The target is phage baseplate assembly protein V from Burkholderiales, and the sequence used here may cover just one domain of it.

Target sequence: MNELQEQQAVYKTGVVSAIDPKGVKARVRFDDLDGLETAMIPVGQRKTHQDKDYWMPDVGEHVACLMDANLEDGVVVCAIYSDEDSPPTDDPDLRMVRFKDGAEVAYDRAAHTLTVRGVERVVVEASQEIEFRAPSVRFTGNVHVEGTLMDEGGNSNHHTH

The binder is a 63-residue minibinder that presents two helices joined by a loop.

Starting sequence: MEEEERKLERIYRILRREYRKVYRKYQKLKNSGEDYSEIREKLYRVRRKMHAIQDKIDKLLAA

Backbone model:
Amino acid sequence: MNELQEQQAVYKTGVVSAIDPKGVKARVRFDDLDGLETAMIPVGQRKTHQDKDYWMPDVGEHVACLMDANLEDGVVVCAIYSDEDSPPTDDPDLRMVRFKDGAEVAYDRAAHTLTVRGVERVVVEASQEIEFRAPSVRFTGNVHVEGTLMDEGGNSNHHTH
Amino acid sequence: MEEEERKLERIYRILRREYRKVYRKYQKLKNSGEDYSEIREKLYRVRRKMHAIQDKIDKLLAA
């Protein structure tokens, strides 16, 4: 055996048993090894330098890891779906995120539709302007305008209760 | 503070060497279907000691 064989990475799947959100690390348990746990190892993120991407796994997350040969250190590469964690959709035209509280952000490229739903509150903040461009815009609830409202069409309908 | 960190890191390195030996033996016995119960208990003891030392280092660096 030569030194190159001792440098090989080992692919393993396991279950997150602890997290460190500040350090962006997780401990992974390998049940095929009688529950052997890793140290707190880094959780891979899509972007870290200058632009930041941040999304921690939960305890119980099924994950794929790249480990050293002795399972001392490694990295969590990604979460994987399983019989315990089924995907939220089977539609390849969706790119979506669904949270456990029911909130969802999705783009459906077949329907050309962006959806945000299942939230209790939406905050949109821009330093200069927010612009809507569409043939129509509909609000079903009350609208409170703290500044001025310019209605160039001059038509304001009051809905009775 | 740095002296305590260096002491903990040296202890960790000693435990890591022992862990590597025990893990290799555990892996060999488990894969061959031989009785690995004794080596498994040793593996967990060493691993728990490693995690305890790492926790101490993490707390020291956070202070």

The site spans the target's D32 to M40 and A69 to D73, along with M1, K25 and R27. It mixes strands with loops, and acidic side chains with exposed leucines. Each trial mutates the baseline, meaning the best design so far. All structures and outcomes described here are computed, by predicting each complex and evaluating its interface, and none is measured.

Trial 1 makes R47M in the binder's second helix, and the modelled interface deteriorates. In the baseline, R47 lies against the target's L36 and T38 and hydrogen bonds to the backbone of E37 and L71. The variant has no reliable placement on the target. Methionine can mimic arginine's nonpolar stem but cannot donate hydrogen bonds, so the missing polar tip is a likely cause.

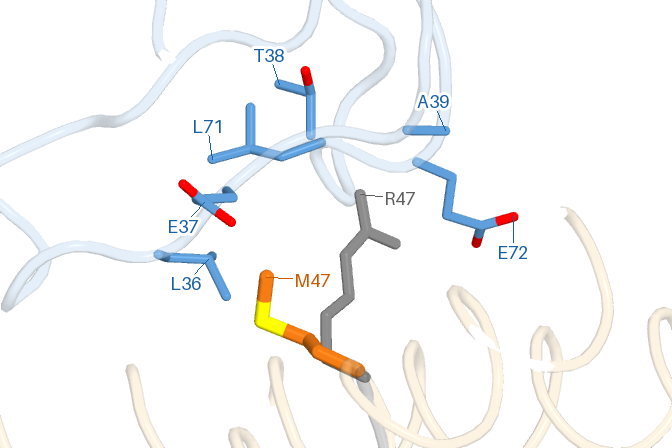
R47M overlaid on the earlier pose near target L36, E37, T38 and L71, with the old side chain gray, the new one orange and target residues blue. Here and below, any dashes link polar atoms that lie close in one sampled model; some don't hold up in repeat predictions, and the text doesn't count them.

Trial 2 pairs Y26N with K30W in the first helix, and the modelled interface deteriorates. Y26 hydrogen bonds to the target's D34 and the backbone of L33, while K30 rests on L33 and forms a salt bridge with D34. Asparagine is much shorter than tyrosine, and tryptophan is uncharged. Either could explain why no dependable pose emerges.

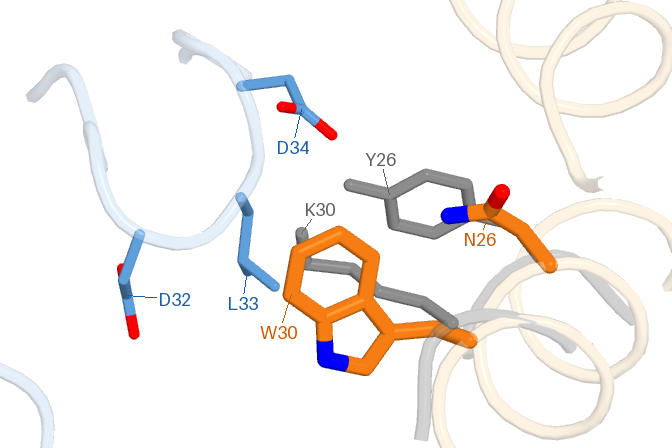
Y26N and K30W overlaid on the earlier pose, beside target D32, L33 and D34.

With Y23L and Y44F in trial 3, the modelled interface improves greatly. Y23 lay against the target's L36, N70 and L71, whereas leucine touches only N70. F44 gives up the tyrosine's hydrogen bond to the D34 backbone, keeps its packing on D34 and L36, and adds G35. The binder's K30 also loses its hold on L33 and D34. These mostly lost contacts do not readily explain the gain, though less polar side chains may sit more comfortably around the target's L36. Neither mutation can be credited alone, and both enter the baseline.

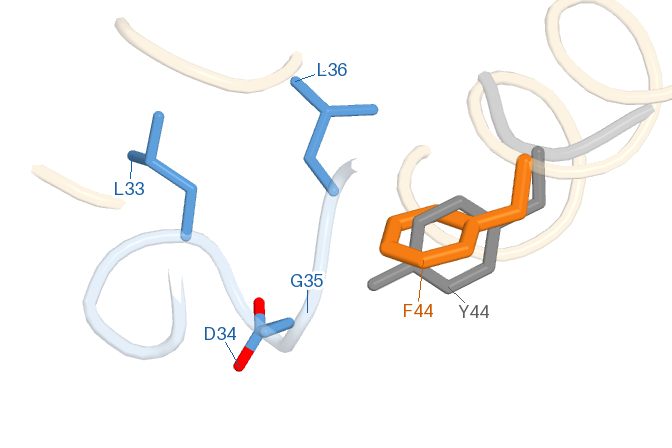
Y44F beside target L33, D34, G35 and L36.

Trial 4 combines R16L and K30E, and the modelled interface deteriorates sharply, leaving the binder's position uncertain. R16 was lying against the target's E72, and K30 only grazed D32, L33 and D34. Together the mutations remove two positive charges and add a negative one next to an acidic surface. Unfavorable electrostatics is a reasonable inference, even though K30 made little direct contact.

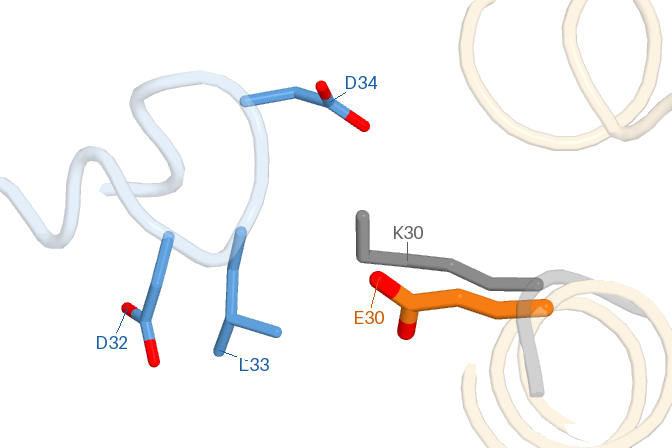
K30E overlaid on the earlier pose, near target D32, L33 and D34.

After R16Y and D55E in trial 5, the modelled interface is essentially unchanged. Y16 still meets the target's E72 and adds packing and a hydrogen bond with N70, while position 55 has no steady contact either way. The binder's M50 and H51 gain contacts with E72, but Y19 loses its packing there, R20 loses its salt bridge, and H51 leaves E37. Gains and losses appear to cancel, and the baseline is kept.

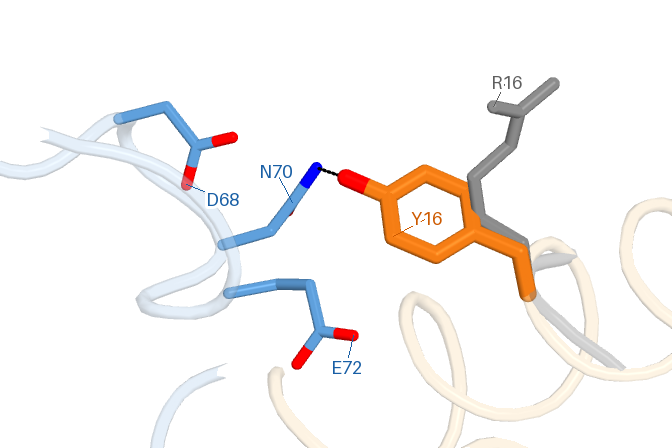
R16Y with target D68, N70 and E72.

Trial 6 tests Y26M alone, and the modelled interface deteriorates severely. The tyrosine packs on the target's L33 and hydrogen bonds to both its backbone and D34. Methionine offers a nonpolar surface but neither the ring nor the hydroxyl, and the prediction finds no trustworthy pose. Hydrophobic contact alone seems insufficient here.

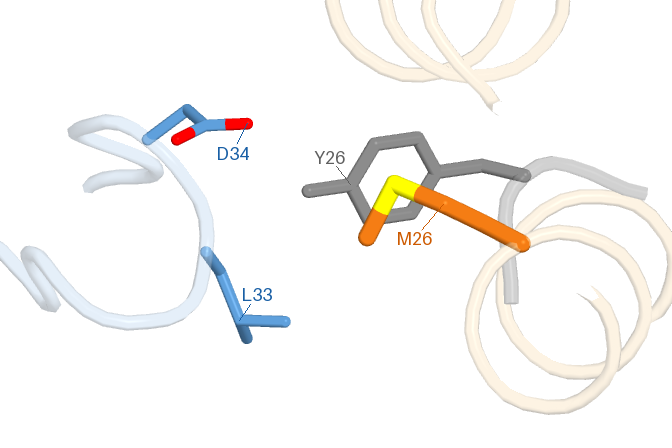
Y26M next to target L33 and D34.

R47Y, in trial 7, makes the modelled interface deteriorate markedly. In this baseline, R47 lies on the target's L36 and hydrogen bonds to the E37 backbone; with tyrosine, the binder has no settled placement. Tyrosine can donate a hydrogen bond, but it is rigid and neutral. Taken with R47M, this suggests that the position needs a flexible reach ending in a charged donor group.

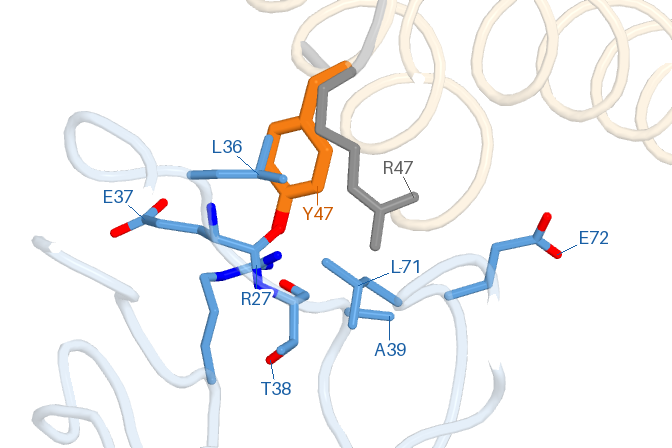
R47Y overlaid on the earlier pose, among target residues including L36, E37, T38 and L71.

Trial 8 brings Y36N in the binder's loop together with F44L, and the modelled interface deteriorates heavily. Y36 only brushes the target's D34, whereas F44 covers D34, G35 and L36. A flat ring suits the exposed backbone around a glycine, and leucine may cover it poorly. The variant yields no reliable pose, however, and the loop mutation could contribute too.

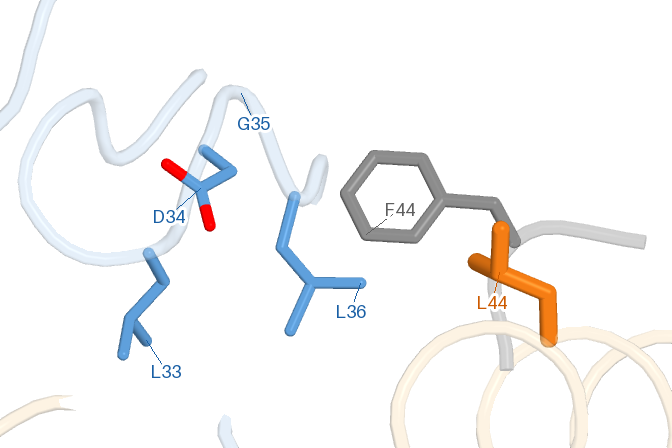
F44L beside target L33, D34, G35 and L36.

In trial 9, Y26Q causes the modelled interface to deteriorate steeply, again without a dependable pose. Glutamine could in principle replace the hydrogen bonds to the target's L33 backbone and D34, but it is shorter and more flexible than tyrosine. Since neither a nonpolar nor a polar substitute serves, the position probably needs both a ring and the hydroxyl it holds in place.

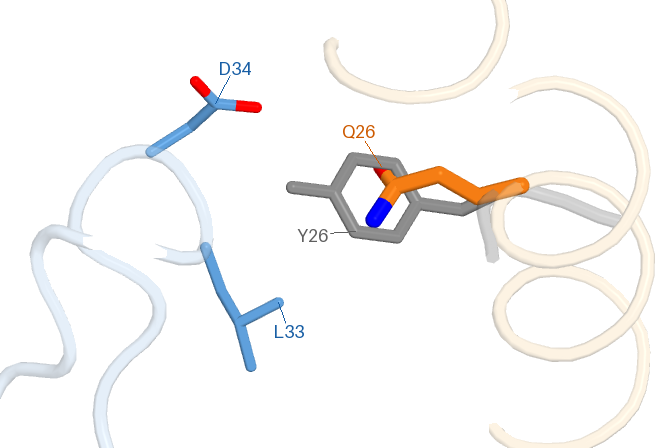
Y26Q overlaid on the earlier pose, next to target L33 and D34.

Trial 10 introduces Y12M and Q27R, and the modelled interface improves. Position 12 has no steady target contact before or after. Q27 had none either, but the binder's new R27 reaches the backbone of the target's A69 and hydrogen bonds to it. Nearby, R16 trades packing on E72 for a salt bridge, and the binder's R24 loses a hydrogen bond to N70. The arginine's longer reach is a plausible source of the gain, though it is not tested alone. Both mutations are carried forward.

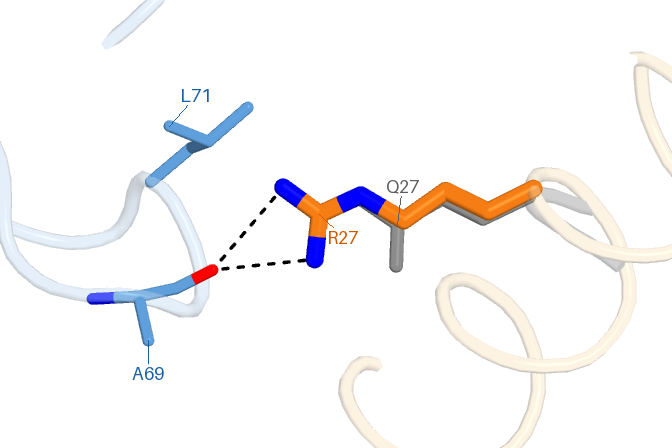
Q27R with target A69 and L71.

When trial 11 applies Y19N and R40T, the modelled interface deteriorates substantially. Y19 had hydrogen bonded to the target's N70 backbone and packed against N70 and E72, while R40 lay against D34. Neither shorter replacement keeps a steady contact, and the binder adopts a different pose. Losing supports on both helices at once may be what lets it move.

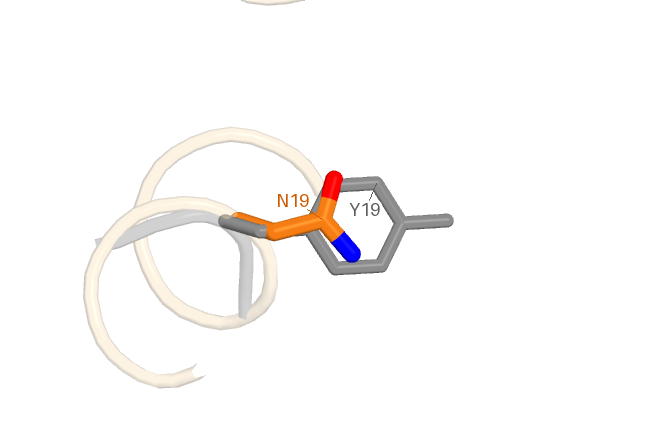
Y19N, with the old binder overlaid on the new pose and no target residue close enough to be drawn.

Trial 12 makes R20T and H51K, and the modelled interface deteriorates badly, with no credible pose. R20 supplied a salt bridge to the target's E72 and packing on N70. H51 lay against the target's R27 and E37, hydrogen bonding to that arginine and the T38 backbone. Threonine cannot replace the salt bridge, and lysine would put a positive charge near the target's R27, so either mutation may be responsible.

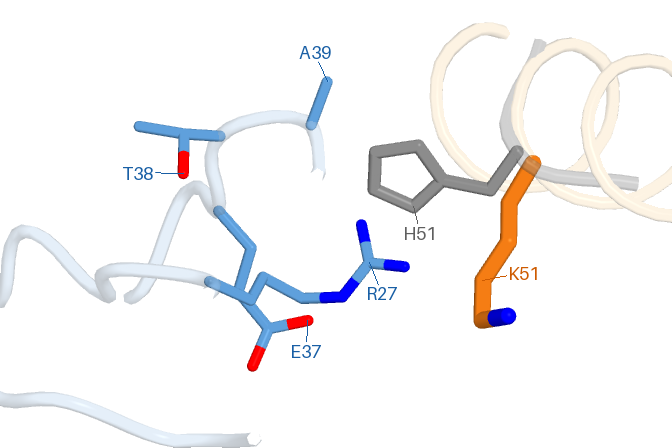
H51K overlaid on the earlier pose, near target R27, E37, T38 and A39.

With R16K and R27L in trial 13, the modelled interface holds about level. K16 is only in glancing contact with the target's E72, where arginine made a salt bridge. L27 loses the hydrogen bond to A69 and just skims L33. The binder's Y19 gains a hydrogen bond to the L71 backbone, which may compensate. Neither arginine looks indispensable, which tempers the explanation offered for trial 10. The baseline stays as it is.

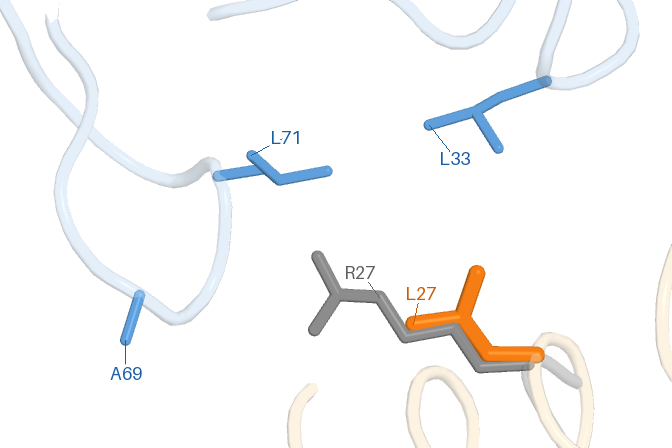
The binder's R27L with target L33, A69 and L71.

Trial 14 combines K30I and Y36D, and the modelled interface deteriorates strongly. In the baseline, K30 rests on the target's L33 and the binder's Y36 is just within reach of D34. The variant cannot be placed reliably. As in trial 4, a positive charge is removed and a negative one added near D34, so repulsion is a plausible shared cause.

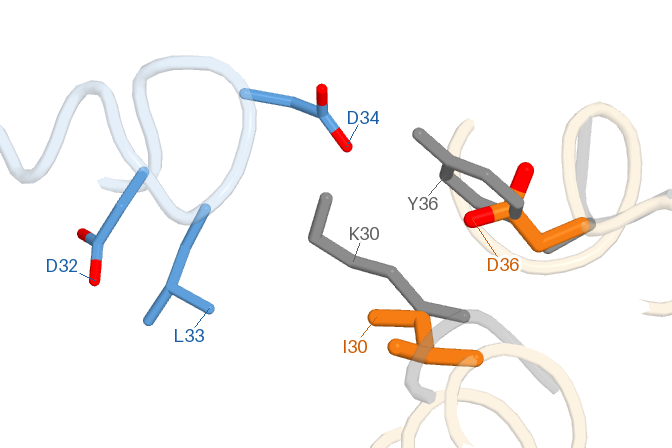
K30I and Y36D overlaid on the earlier pose, beside target D32, L33 and D34.

Under L43S, in trial 15, the modelled interface deteriorates by a wide margin. The binder's L43 packs against the target's L36, a simple hydrophobic pairing. Serine is too small and polar to reproduce it, and no stable placement is predicted. The leucine probably helps shield L36 from water, and it may also support the binder's own fold.

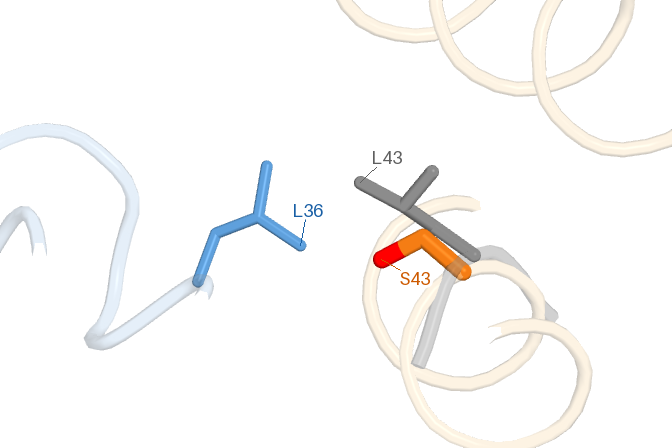
L43S overlaid on the earlier pose, facing target L36.

Trial 16 makes H51N, and the modelled interface improves greatly. Histidine engaged the target's R27, E37 and the T38 backbone. Asparagine leaves that arginine and hydrogen bonds to the backbone of E37, T38 and A39. Its compact amide both donates and accepts, which seems to suit this exposed main chain. Elsewhere, the binder's D55 gains a salt bridge with the target's R27, K30 regains one with D34, and Y36 hydrogen bonds to D34, although R20 stops packing on N70. These distant changes suggest that the whole binder seats better. H51N joins the baseline.

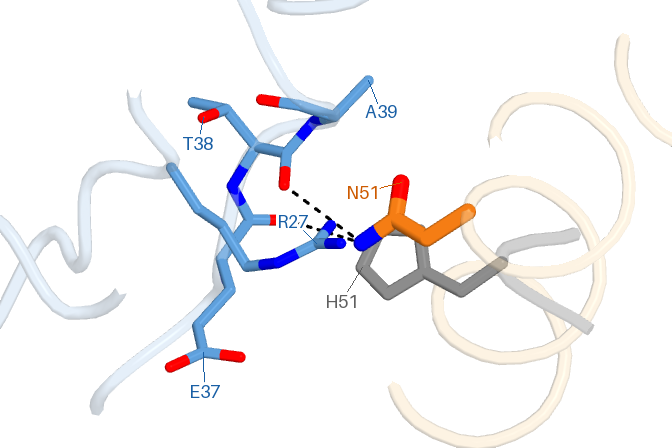
H51N with target R27, E37, T38 and A39.

Trial 17 pairs R20N with L43F, and the modelled interface deteriorates sharply, losing any reliable pose. R20 lay against the target's E72 and formed a salt bridge that short, neutral asparagine cannot make. Phenylalanine keeps position 43 hydrophobic but may be too bulky for leucine's place against the target's L36. The two effects cannot be separated.

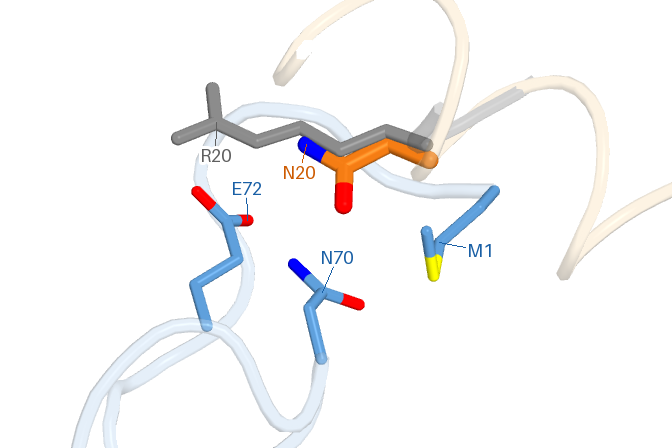
R20N overlaid on the earlier pose, near target M1, N70 and E72.

Y26N and N51W come together in trial 18, and the modelled interface deteriorates severely. The binder gives up Y26, with its hydrogen bonds to the target's L33 and D34, and N51, with its bonds along E37 to A39. No convincing pose remains. Tryptophan looks too large for the asparagine's place, but earlier trials show that replacing Y26 can be enough by itself.

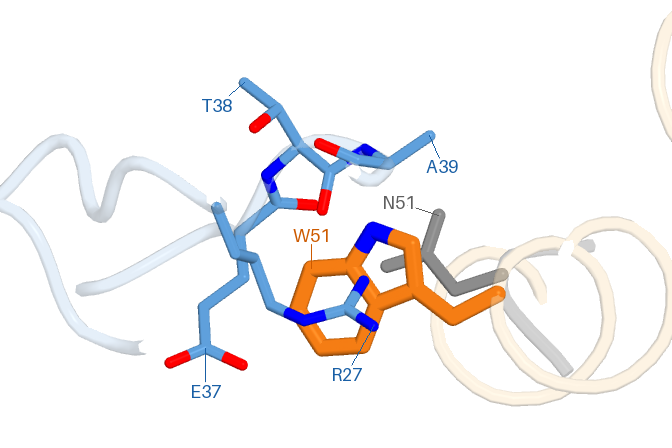
N51W overlaid on the earlier pose, near target R27, E37, T38 and A39.

Trial 19 tests Y19G, and the modelled interface deteriorates markedly. The tyrosine's packing on the target's N70 and E72 and its hydrogen bond to the N70 backbone dwindle to a faint touch on N70. The backbones of the binder's R16 and R20 now hydrogen bond to N70, and L23 meets L71, as if the helix shifts into the gap. Meanwhile the binder's R20 loses its salt bridge to E72, its R27 loses A69, and K30 loses its salt bridge to D34. The ring thus appears to position the helix, which glycine may also destabilize.

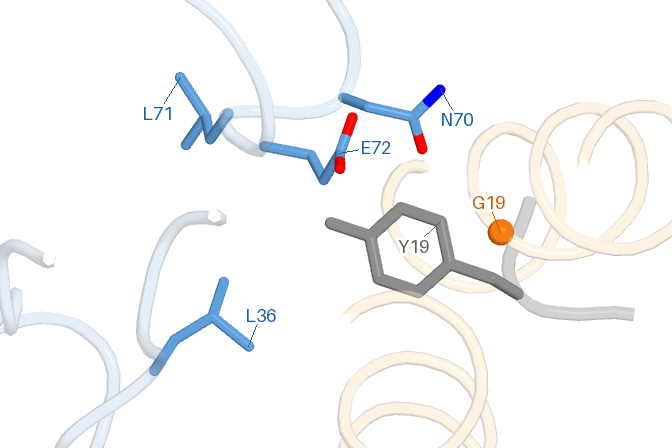
Y19G with target L36, N70, L71 and E72.

The best design overall is the one from trial 16, carrying Y12M, Y23L, Q27R, Y44F and H51N. Its modelled interface is confidently placed and greatly improved over the start.

Final sequence: MEEEERKLERIMRILRREYRKVLRKYRKLKNSGEDYSEIREKLFRVRRKMNAIQDKIDKLLAA

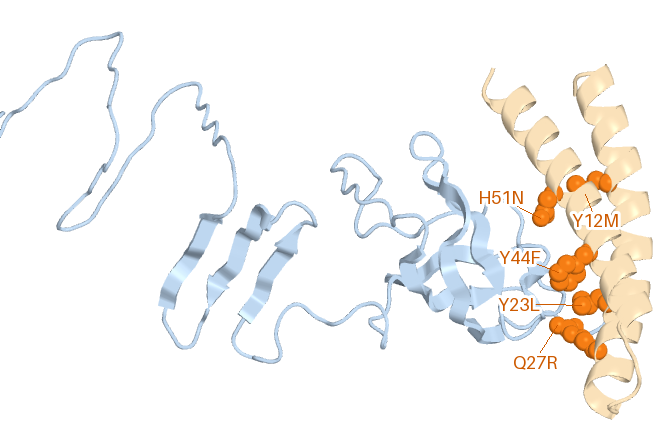
The whole final complex, with the target pale blue, the binder pale orange and side chains that differ from the start as orange spheres.

The predictions favor a binder that surrounds the target's L36 with nonpolar surface and hydrogen bonds to the exposed backbone on either side. Single mutations give the clearest support for five binder positions: tyrosine at 19 against N70 and E72, tyrosine at 26 against L33 and D34, leucine at 43 on L36, arginine at 47 reaching across L36 to the backbone, and asparagine at 51 along E37 to A39. Leucine at 23 and phenylalanine at 44 are favored as a pair.

Around this core, the predictions favor complementary charge. In the final model, the binder's R16 and R20 meet the target's E72 and K30 meets D34, while its D55 and D58 meet the target's R27 and K25. Binder positions 16 and 27 appear to tolerate some change, and the evidence for R20 and K30 comes only from paired mutations. The predictions argue against replacing the tyrosines at 19 and 26 or the arginine at 47, and against a small polar residue at 43. More tentatively, they disfavor acidic side chains near the target's D34 and long or bulky ones at binder position 51.